Target, shikimate kinase from Actinomycetes: MSGPARPVAVLVGPPGAGKTTIGRKLARRLELPFLDADHLIEEAEGRSIPEIFASDGEPAFREIEERIIGEALTSFDGVLSLGGGAVLSPVTRERLRGHRVVHLTIGVAEGVRRSQGPGRPLLSGGDVTARYQALLTERAPLYREVAWTTVSTERRSSGKVVSDIVDRLDSGDPHPRGAGGRTR

Starting binder: MSLRRFEKYGLNEKNIRFFEYILENRIEKLRENGVELDEEVIEELARRFARIFEIDERFVARYIREYLEQ

A model of the two together, with the target as the first chain:
Amino acid sequence: MSGPARPVAVLVGPPGAGKTTIGRKLARRLELPFLDADHLIEEAEGRSIPEIFASDGEPAFREIEERIIGEALTSFDGVLSLGGGAVLSPVTRERLRGHRVVHLTIGVAEGVRRSQGPGRPLLSGGDVTARYQALLTERAPLYREVAWTTVSTERRSSGKVVSDIVDRLDSGDPHPRGAGGRTR
Amino acid sequence: MSLRRFEKYGLNEKNIRFFEYILENRIEKLRENGVELDEEVIEELARRFARIFEIDERFVARYIREYLEQ
């Protein structure tokens, strides 16, 4: 048995960047399972994330999140996606060191458009872009801090994005041939 | 339980520990809330975990029953 199990890839990025779609396809391509940290939190707790926030508050949610992600990072062999706010935790950022963290990016306009899909709470129309931009201002440096590599999903098919990620994982090179590797 | 049984139902040997961790956390949360783990609860839990881990639902139900008998 090789060293301890750990995710082959950990996907991070803002809402609408495609973590779930890319993560499922990447896992399928690698013949490994895909898990989403927010779903794991909800299942371990038997409550939705909104219920946890309403009942216990954000600090308690972050403690649960840190514990579940921490365990996945040391014992899950597959593709793991993190909730968009997971990088706000310094504990989680430290635990991500040494992992193949794939930071998915998207432009603001497309990110807003993808985040307003059916079944999502409506955001005030006048503030949606500003709120998304504020989210990125706060979180983008944190995504960059933990990233092993950064891959844009803007105007690219999910298949092409997945192939790009596979190539980087196979070579171990976060900046494969040509310009356009890791964002600087 | 044999590692090959886990793999037969979609759960490779590297992921057994993680599956057990998440499942046992949920079982303990149910116990803390006073929920009896009768067959109806076991079947619902198995259905949810099978969906999340993409494994055979009947295997998860059997695993839970065996865990509760320990």

All structures and binding outcomes described here were predicted by computation, and none was measured.

## Design 1

Mutating the binder's Glu13 to Asp, Phe18 to Trp and Arg48 to Met made predicted binding much weaker than for the starting sequence, the initial baseline. No reliable bound arrangement emerged. Phe18, in the binder's first helix, had rested against the target's Leu35, Leu40, Glu71, Ala72, Ser75 and Phe76, where tryptophan may have been too bulky. Methionine also could not replace Arg48's salt bridge to target Glu43, so the cause remained ambiguous. Glu13 had made no lasting contact.

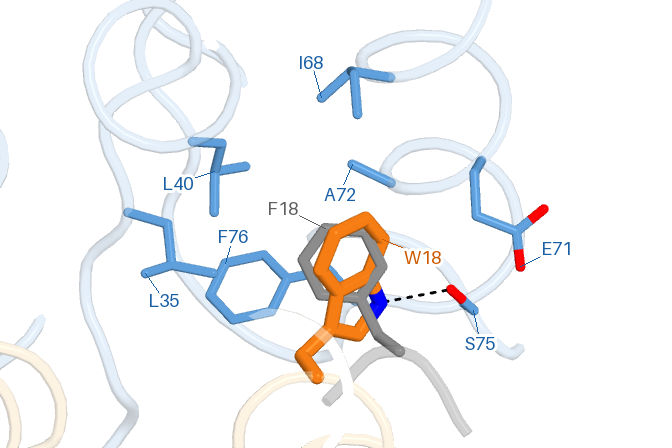
Phe18 to Trp near Leu35, Leu40, Ala72 and Phe76, with the old side chain gray, the new one orange and the target's residues blue. Here and below, any dashes link polar atoms that lie close in one sampled model; some don't hold up in repeat predictions, and the text doesn't count them.

## Design 2

With binder Asn12 to Thr and Phe18 to Arg, predicted binding was far weaker, and the binder could not be placed with confidence. Asn12, in a loop, had not engaged the target. The likelier problem was the arginine, since burying a charge against a largely nonpolar patch costs favorable interactions with water.

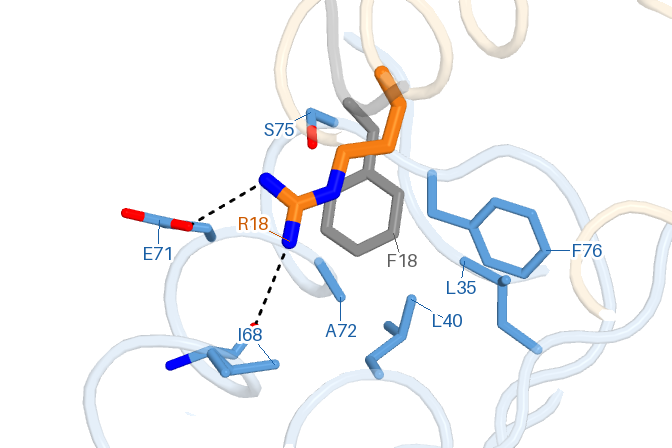
Phe18 to Arg, with target Leu35, Leu40, Glu71 and Phe76.

## Design 3

Binder Asn12 to Arg and Phe18 to Leu gave stronger predicted binding. Arg12 reached from its loop to lie against target Pro33 and form a salt bridge with Asp77, while binder Lys14 picked up target Ala5. Leu18 kept the target's Glu71, Ala72, Ser75 and Phe76 but gave up Leu35 and Leu40. The new charge pair was a plausible source of the gain, though neither mutation was tested alone. This design became the baseline.

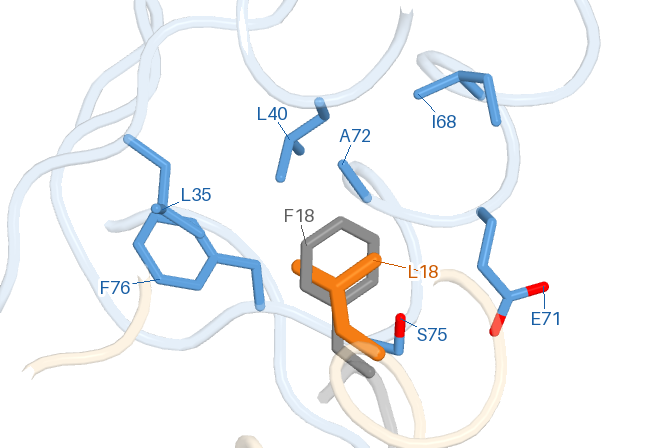
Phe18 to Leu, with target Leu35, Leu40, Ala72 and Phe76.

## Design 4

Changing the binder's Tyr9 to Gly, Leu30 to Ala and Ile52 to Leu strengthened predicted binding. Positions 9 and 30 had no lasting target contact before or after. In the second helix, Ile52 had met only target Glu43, whereas Leu52 also reached Leu35, His39 and Leu40. Leucine branches farther from the backbone, which may have suited this nonpolar surface, although the other mutations could have contributed indirectly. Binder Lys14 lost target Ala5, and binder Asn25 loosened from target Ala44. All three mutations were carried into the new baseline.

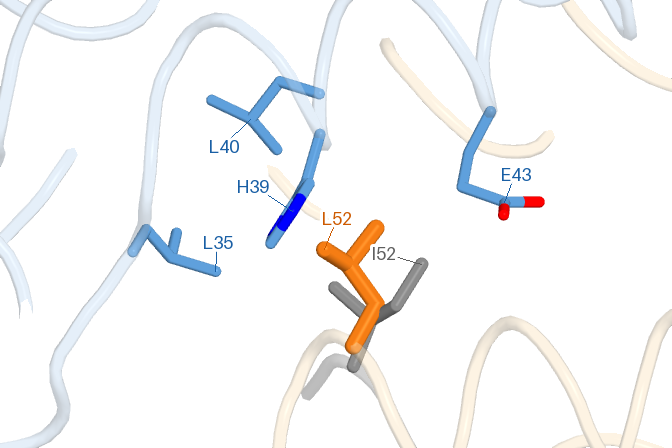
Ile52 to Leu, with target Leu35, His39, Leu40 and Glu43.

## Design 5

Predicted binding was weaker after binder Lys14 to Arg and Ile22 to Met, both in the first helix. Arg14 kept target Asp77 and added Ala5, and Met22 touched the same target residues as isoleucine: Leu40, Ala44 and Ile68. Elsewhere, binder Arg26 lost its packing with target Glu43, and binder Phe53 lost target Leu35. Flexible methionine may have seated the helices less well than compact isoleucine. The baseline was kept.

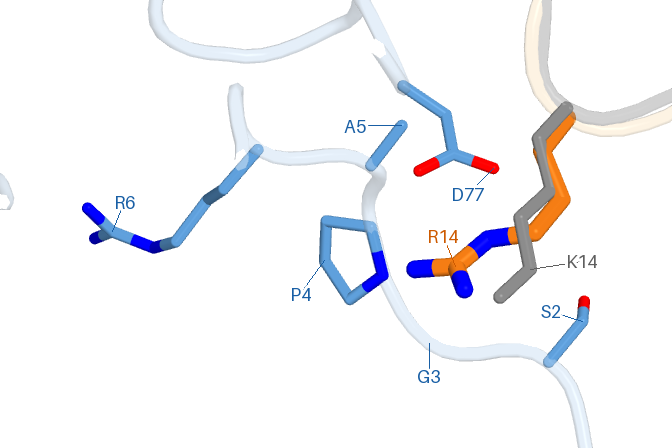
Lys14 to Arg, with target Pro4, Ala5 and Asp77.

## Design 6

Binder Asn25 to Gln and Phe49 to Val left predicted binding about the same. Asn25 had only grazed target Ala44 and Arg67, and the longer glutamine settled against Ala44. Valine preserved position 49's contact with target Glu43, suggesting that an aromatic ring was unnecessary there. Binder Ile22 gained packing with Glu43 while binder Arg48 lost it. Neither mutation was retained.

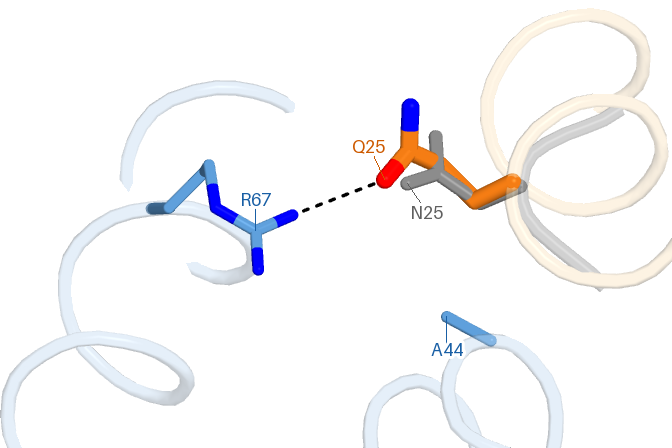
Asn25 to Gln, with target Ala44 and Arg67.

## Design 7

Combining binder Phe6 to Met with Lys14 to Arg and Ile22 to Met weakened predicted binding relative to the baseline. Loop position 6 stayed out of the interface. Arg14 again added target Ala5 and Met22 kept isoleucine's partners, but this time binder Leu18 slipped from target Ala72. The pair shared with Design 5 was the natural suspect.

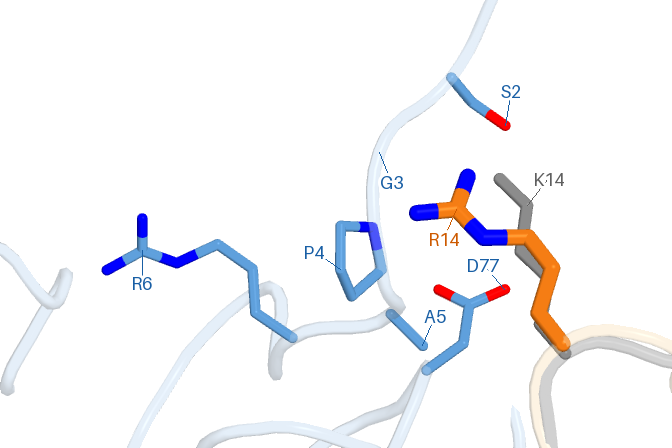
Lys14 to Arg, with target Ala5, Arg6 and Asp77.

## Design 8

The binder mutations Asn15 to Thr and Phe49 to Arg produced much weaker predicted binding. Asn15, in the first helix, had lain against target Phe76 and Asp77 and hydrogen-bonded to the Asp77 backbone. Threonine lost that bond and only brushed the loop, probably because its hydroxyl could not reach as far as the amide. Arg49 gained a salt bridge and a backbone hydrogen bond with target Glu43, and other contacts appeared, but these did not compensate. The loss at Asn15 seemed the better explanation.

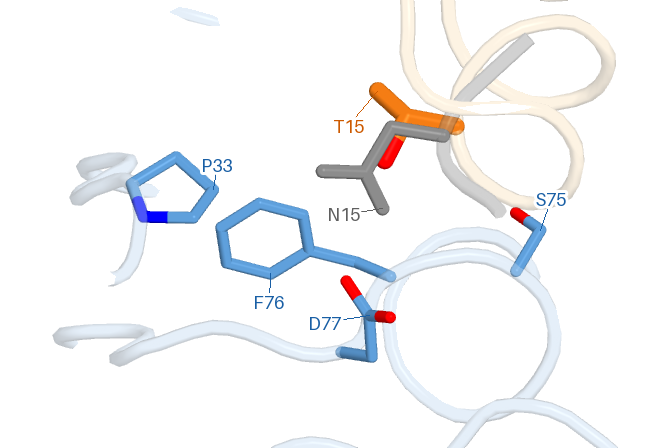
Asn15 to Thr, with target Ser75, Phe76 and Asp77.

## Design 9

Binder Glu13 to Pro and Leu18 to Phe made no appreciable difference to predicted binding, and the baseline stood. Proline gave up only a faint contact with target Ser2. Phe18 regained target Leu35 and Leu40, while binder Ile22 lost target Ala44. Leucine and phenylalanine thus appeared comparably suited to position 18, which pointed indirectly to Arg12 as the source of the gain in Design 3.

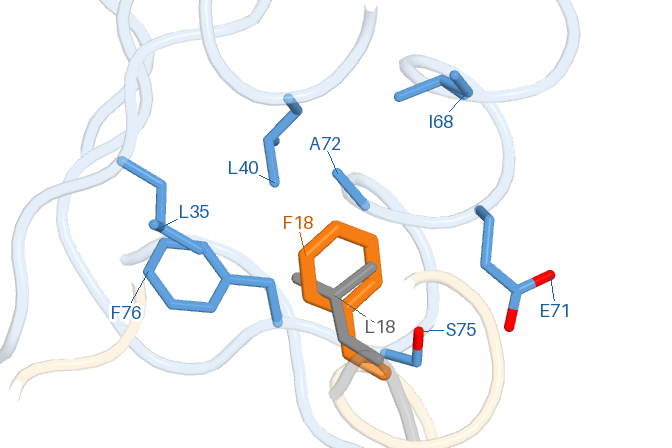
Leu18 to Phe, with target Leu35, Leu40, Ala72 and Phe76.

## Design 10

When binder Arg12 was mutated to Asn and Leu18 to Ser, predicted binding became far weaker. Asn12 lost target Pro33 and the salt bridge, keeping only a marginal touch on Asp77. Ser18 still met target Ser75 and Phe76 but no longer Glu71 or Ala72. Small, polar serine probably left the patch underfilled, though the two losses could not be separated.

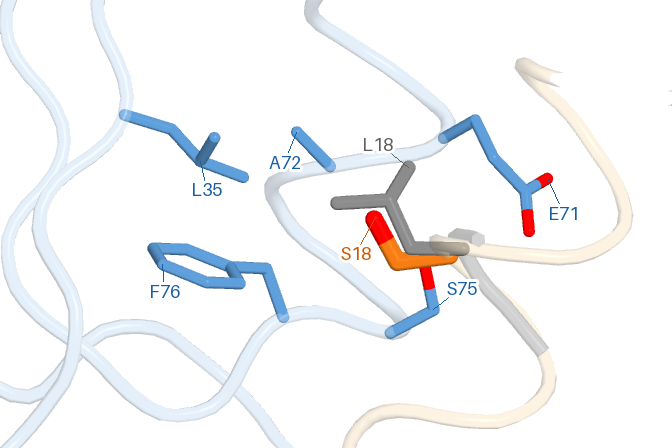
Leu18 to Ser, with target Glu71, Ala72, Ser75 and Phe76.

## Design 11

Binder Lys14 to Arg, Ile22 to Met and Arg58 to Glu together gave weaker predicted binding than the baseline. Position 58, in the third helix, did not engage the target with either charge. Arg14 touched target Ala5, formed a salt bridge with Asp77 and hydrogen-bonded to the Pro4 backbone. Met22 kept the usual partners, but binder Arg26 and Phe53 lost the same contacts as in Design 5. Extra polar bonds in one place did not ensure a better interface.

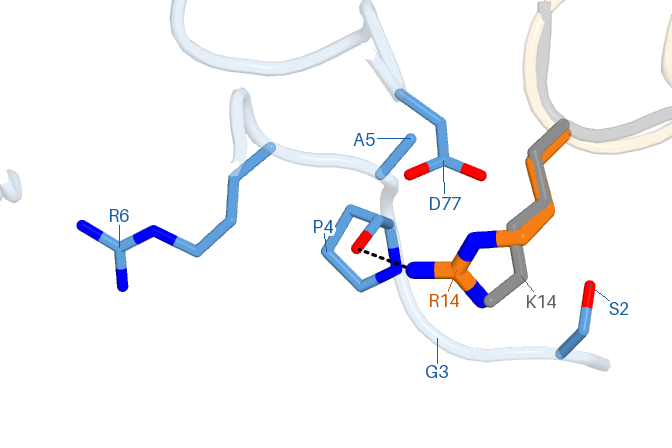
Lys14 to Arg, with target Pro4, Ala5 and Asp77.

## Design 12

Predicted binding weakened with binder Lys14 to Arg, Ile22 to Met and Arg31 to Lys. The conservative change at position 31 lay outside the interface. Arg14 touched target Ala5 and paired with Asp77, and Met22 stayed on target Leu40, Ala44 and Ile68. Once more, binder Arg26 drew back from target Glu43 and binder Phe53 from target Leu35.

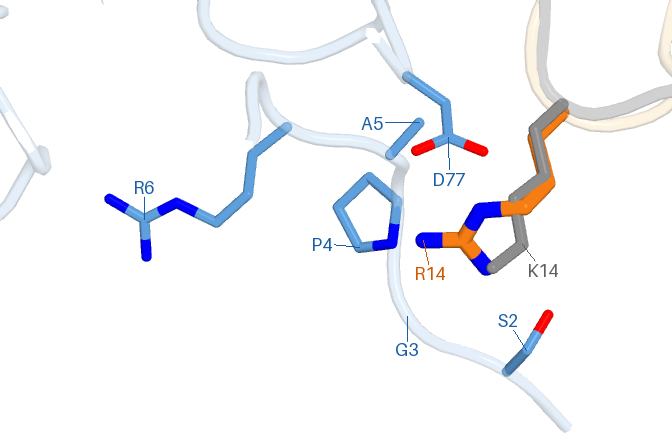
Lys14 to Arg, with target Ser2, Ala5 and Asp77.

## Design 13

Replacing binder Leu18 with Asp and Tyr21 with Leu led to much weaker predicted binding. The model found no dependable placement for the binder. Aspartate would have put a negative charge on the nonpolar patch, close to target Glu71, and the tyrosine ring that had leaned on Glu71 was gone. Either mutation could have hurt, but the first fitted the poor showing of designs with arginine or serine at position 18.

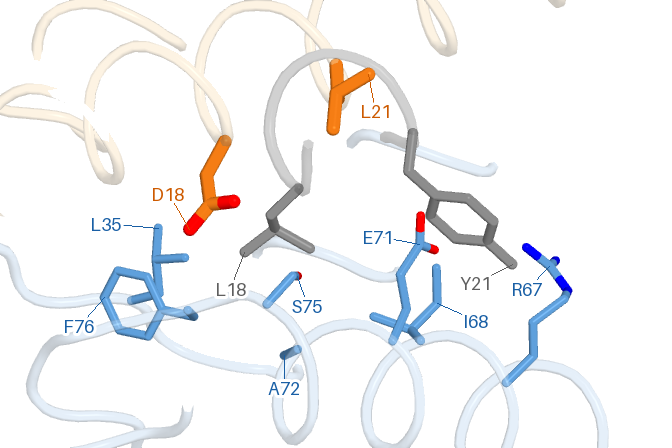
Leu18 to Asp and Tyr21 to Leu, with target Arg67, Glu71, Ala72 and Phe76.

## Design 14

For binder Lys14 to Arg, Ile22 to Met and Ile27 to Val, predicted binding was weaker than the baseline. Position 27 made no lasting target contact, and the other contact changes repeated those of Design 12. Every design containing both Arg14 and Met22 had fallen behind, whatever accompanied them. That implicated the pair without showing which member was responsible.

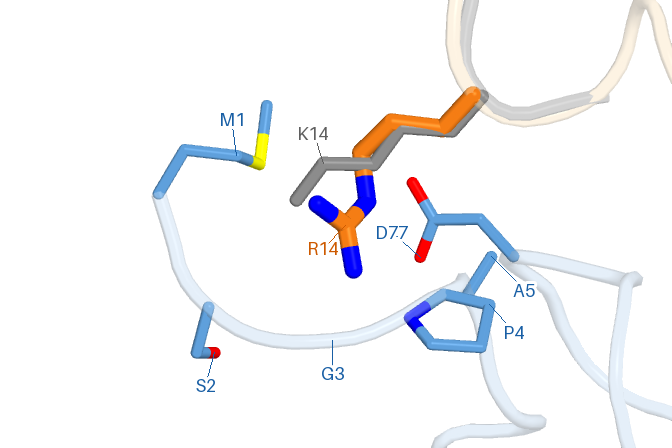
Lys14 to Arg, with target Gly3, Pro4, Ala5 and Asp77.

## Design 15

Binder Arg12 to Glu and Tyr21 to Asp made predicted binding far weaker. Glu12 lost both target Pro33 and Asp77, while Asp21 placed a negative charge near target Glu71. Binder Arg17 also lost its salt bridge to Glu71 and its contact with target Ser75. A new hydrogen bond from binder Asn25 to the target's Ala44 backbone did not make up for this. Both mutations probably suffered from facing acidic target residues.

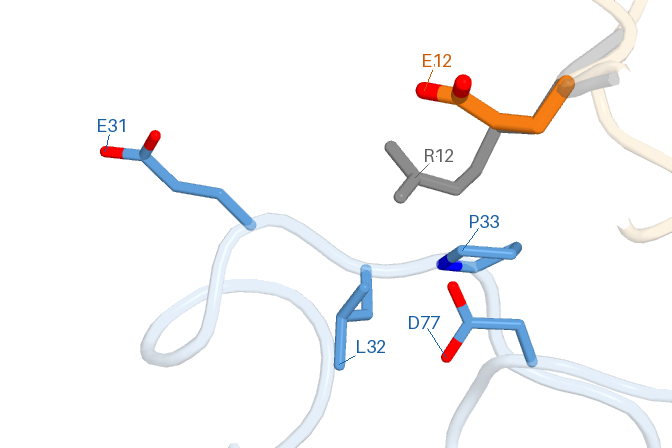
Arg12 to Glu, with target Pro33 and Asp77.

## Design 16

Much weaker predicted binding followed binder Tyr21 to Glu and Lys29 to Pro. Glu21 still touched target Glu71, but brought a like charge against it. Binder Arg17 again lost target Glu71 and Ser75, suggesting that an acid at position 21 disturbed its neighbors, and binder Ile22 lost target Ile68. Pro29 removed lysine's salt bridge to target Glu45 and may also have distorted the first helix, since proline cannot donate a backbone hydrogen bond.

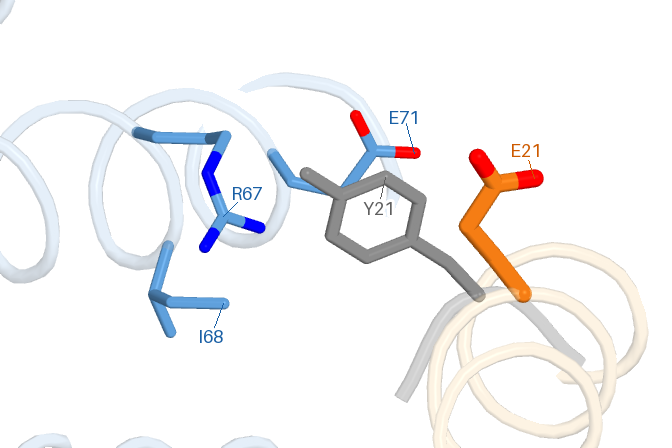
Tyr21 to Glu, with target Arg67, Ile68 and Glu71.

## Design 17

With binder Ile22 to Leu and Lys29 to Arg, predicted binding came out weaker. Arg29 kept the salt bridge to target Glu45 and avoided lysine's closeness to the positive target Arg47. Leu22 held target Leu40 and Ile68 but not Ala44, and binder Arg26 lost its packing with target Glu43. The contacts did not clearly explain the result, though together with the methionine designs they hinted that isoleucine's shape mattered at position 22.

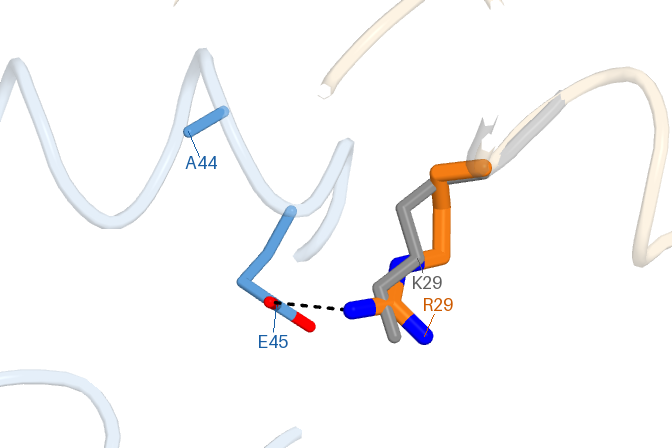
Lys29 to Arg, with target Ala44 and Glu45.

## The final binder

The best overall was Design 4, whose predicted binding was much stronger than the starting binder's and whose interface was modelled with confidence. It carried Tyr9 to Gly, Asn12 to Arg, Phe18 to Leu, Leu30 to Ala and Ile52 to Leu.

Final sequence: MSLRRFEKGGLREKNIRLFEYILENRIEKARENGVELDEEVIEELARRFARLFEIDERFVARYIREYLEQ

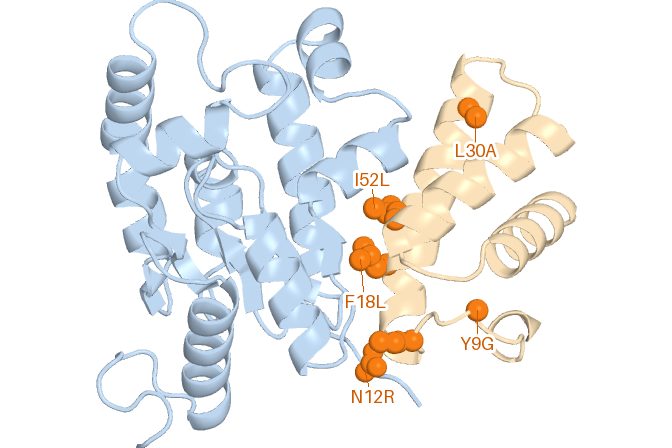
The final complex, with the target pale blue, the binder pale orange and side chains that differ from the start as orange spheres.

## What the target wanted

Because mutations always came in groups, these preferences were inferences. The predictions favored a nonpolar center: leucine or phenylalanine at binder position 18 against target Ala72 and Phe76, isoleucine at 22 against Leu40, Ala44 and Ile68, and leucine at 52 with Phe53 beside target Leu35.

Around that center, they favored positive binder side chains facing the target's acids: Arg12 with Asp77, Arg17 with Glu71, Lys29 with Glu45, and Arg48 with Glu43. They also favored keeping binder Asn15 for its hydrogen bond to the Asp77 backbone, and binder Tyr21 against Glu71. Binder positions 13, 25 and 49 appeared more tolerant.

The predictions argued against tryptophan, serine or a charge at binder position 18, acids at 12 or 21, threonine at 15, proline at 29, and Arg14 combined with Met22. They favored added contacts only when the existing nonpolar fit and polar anchors were largely preserved.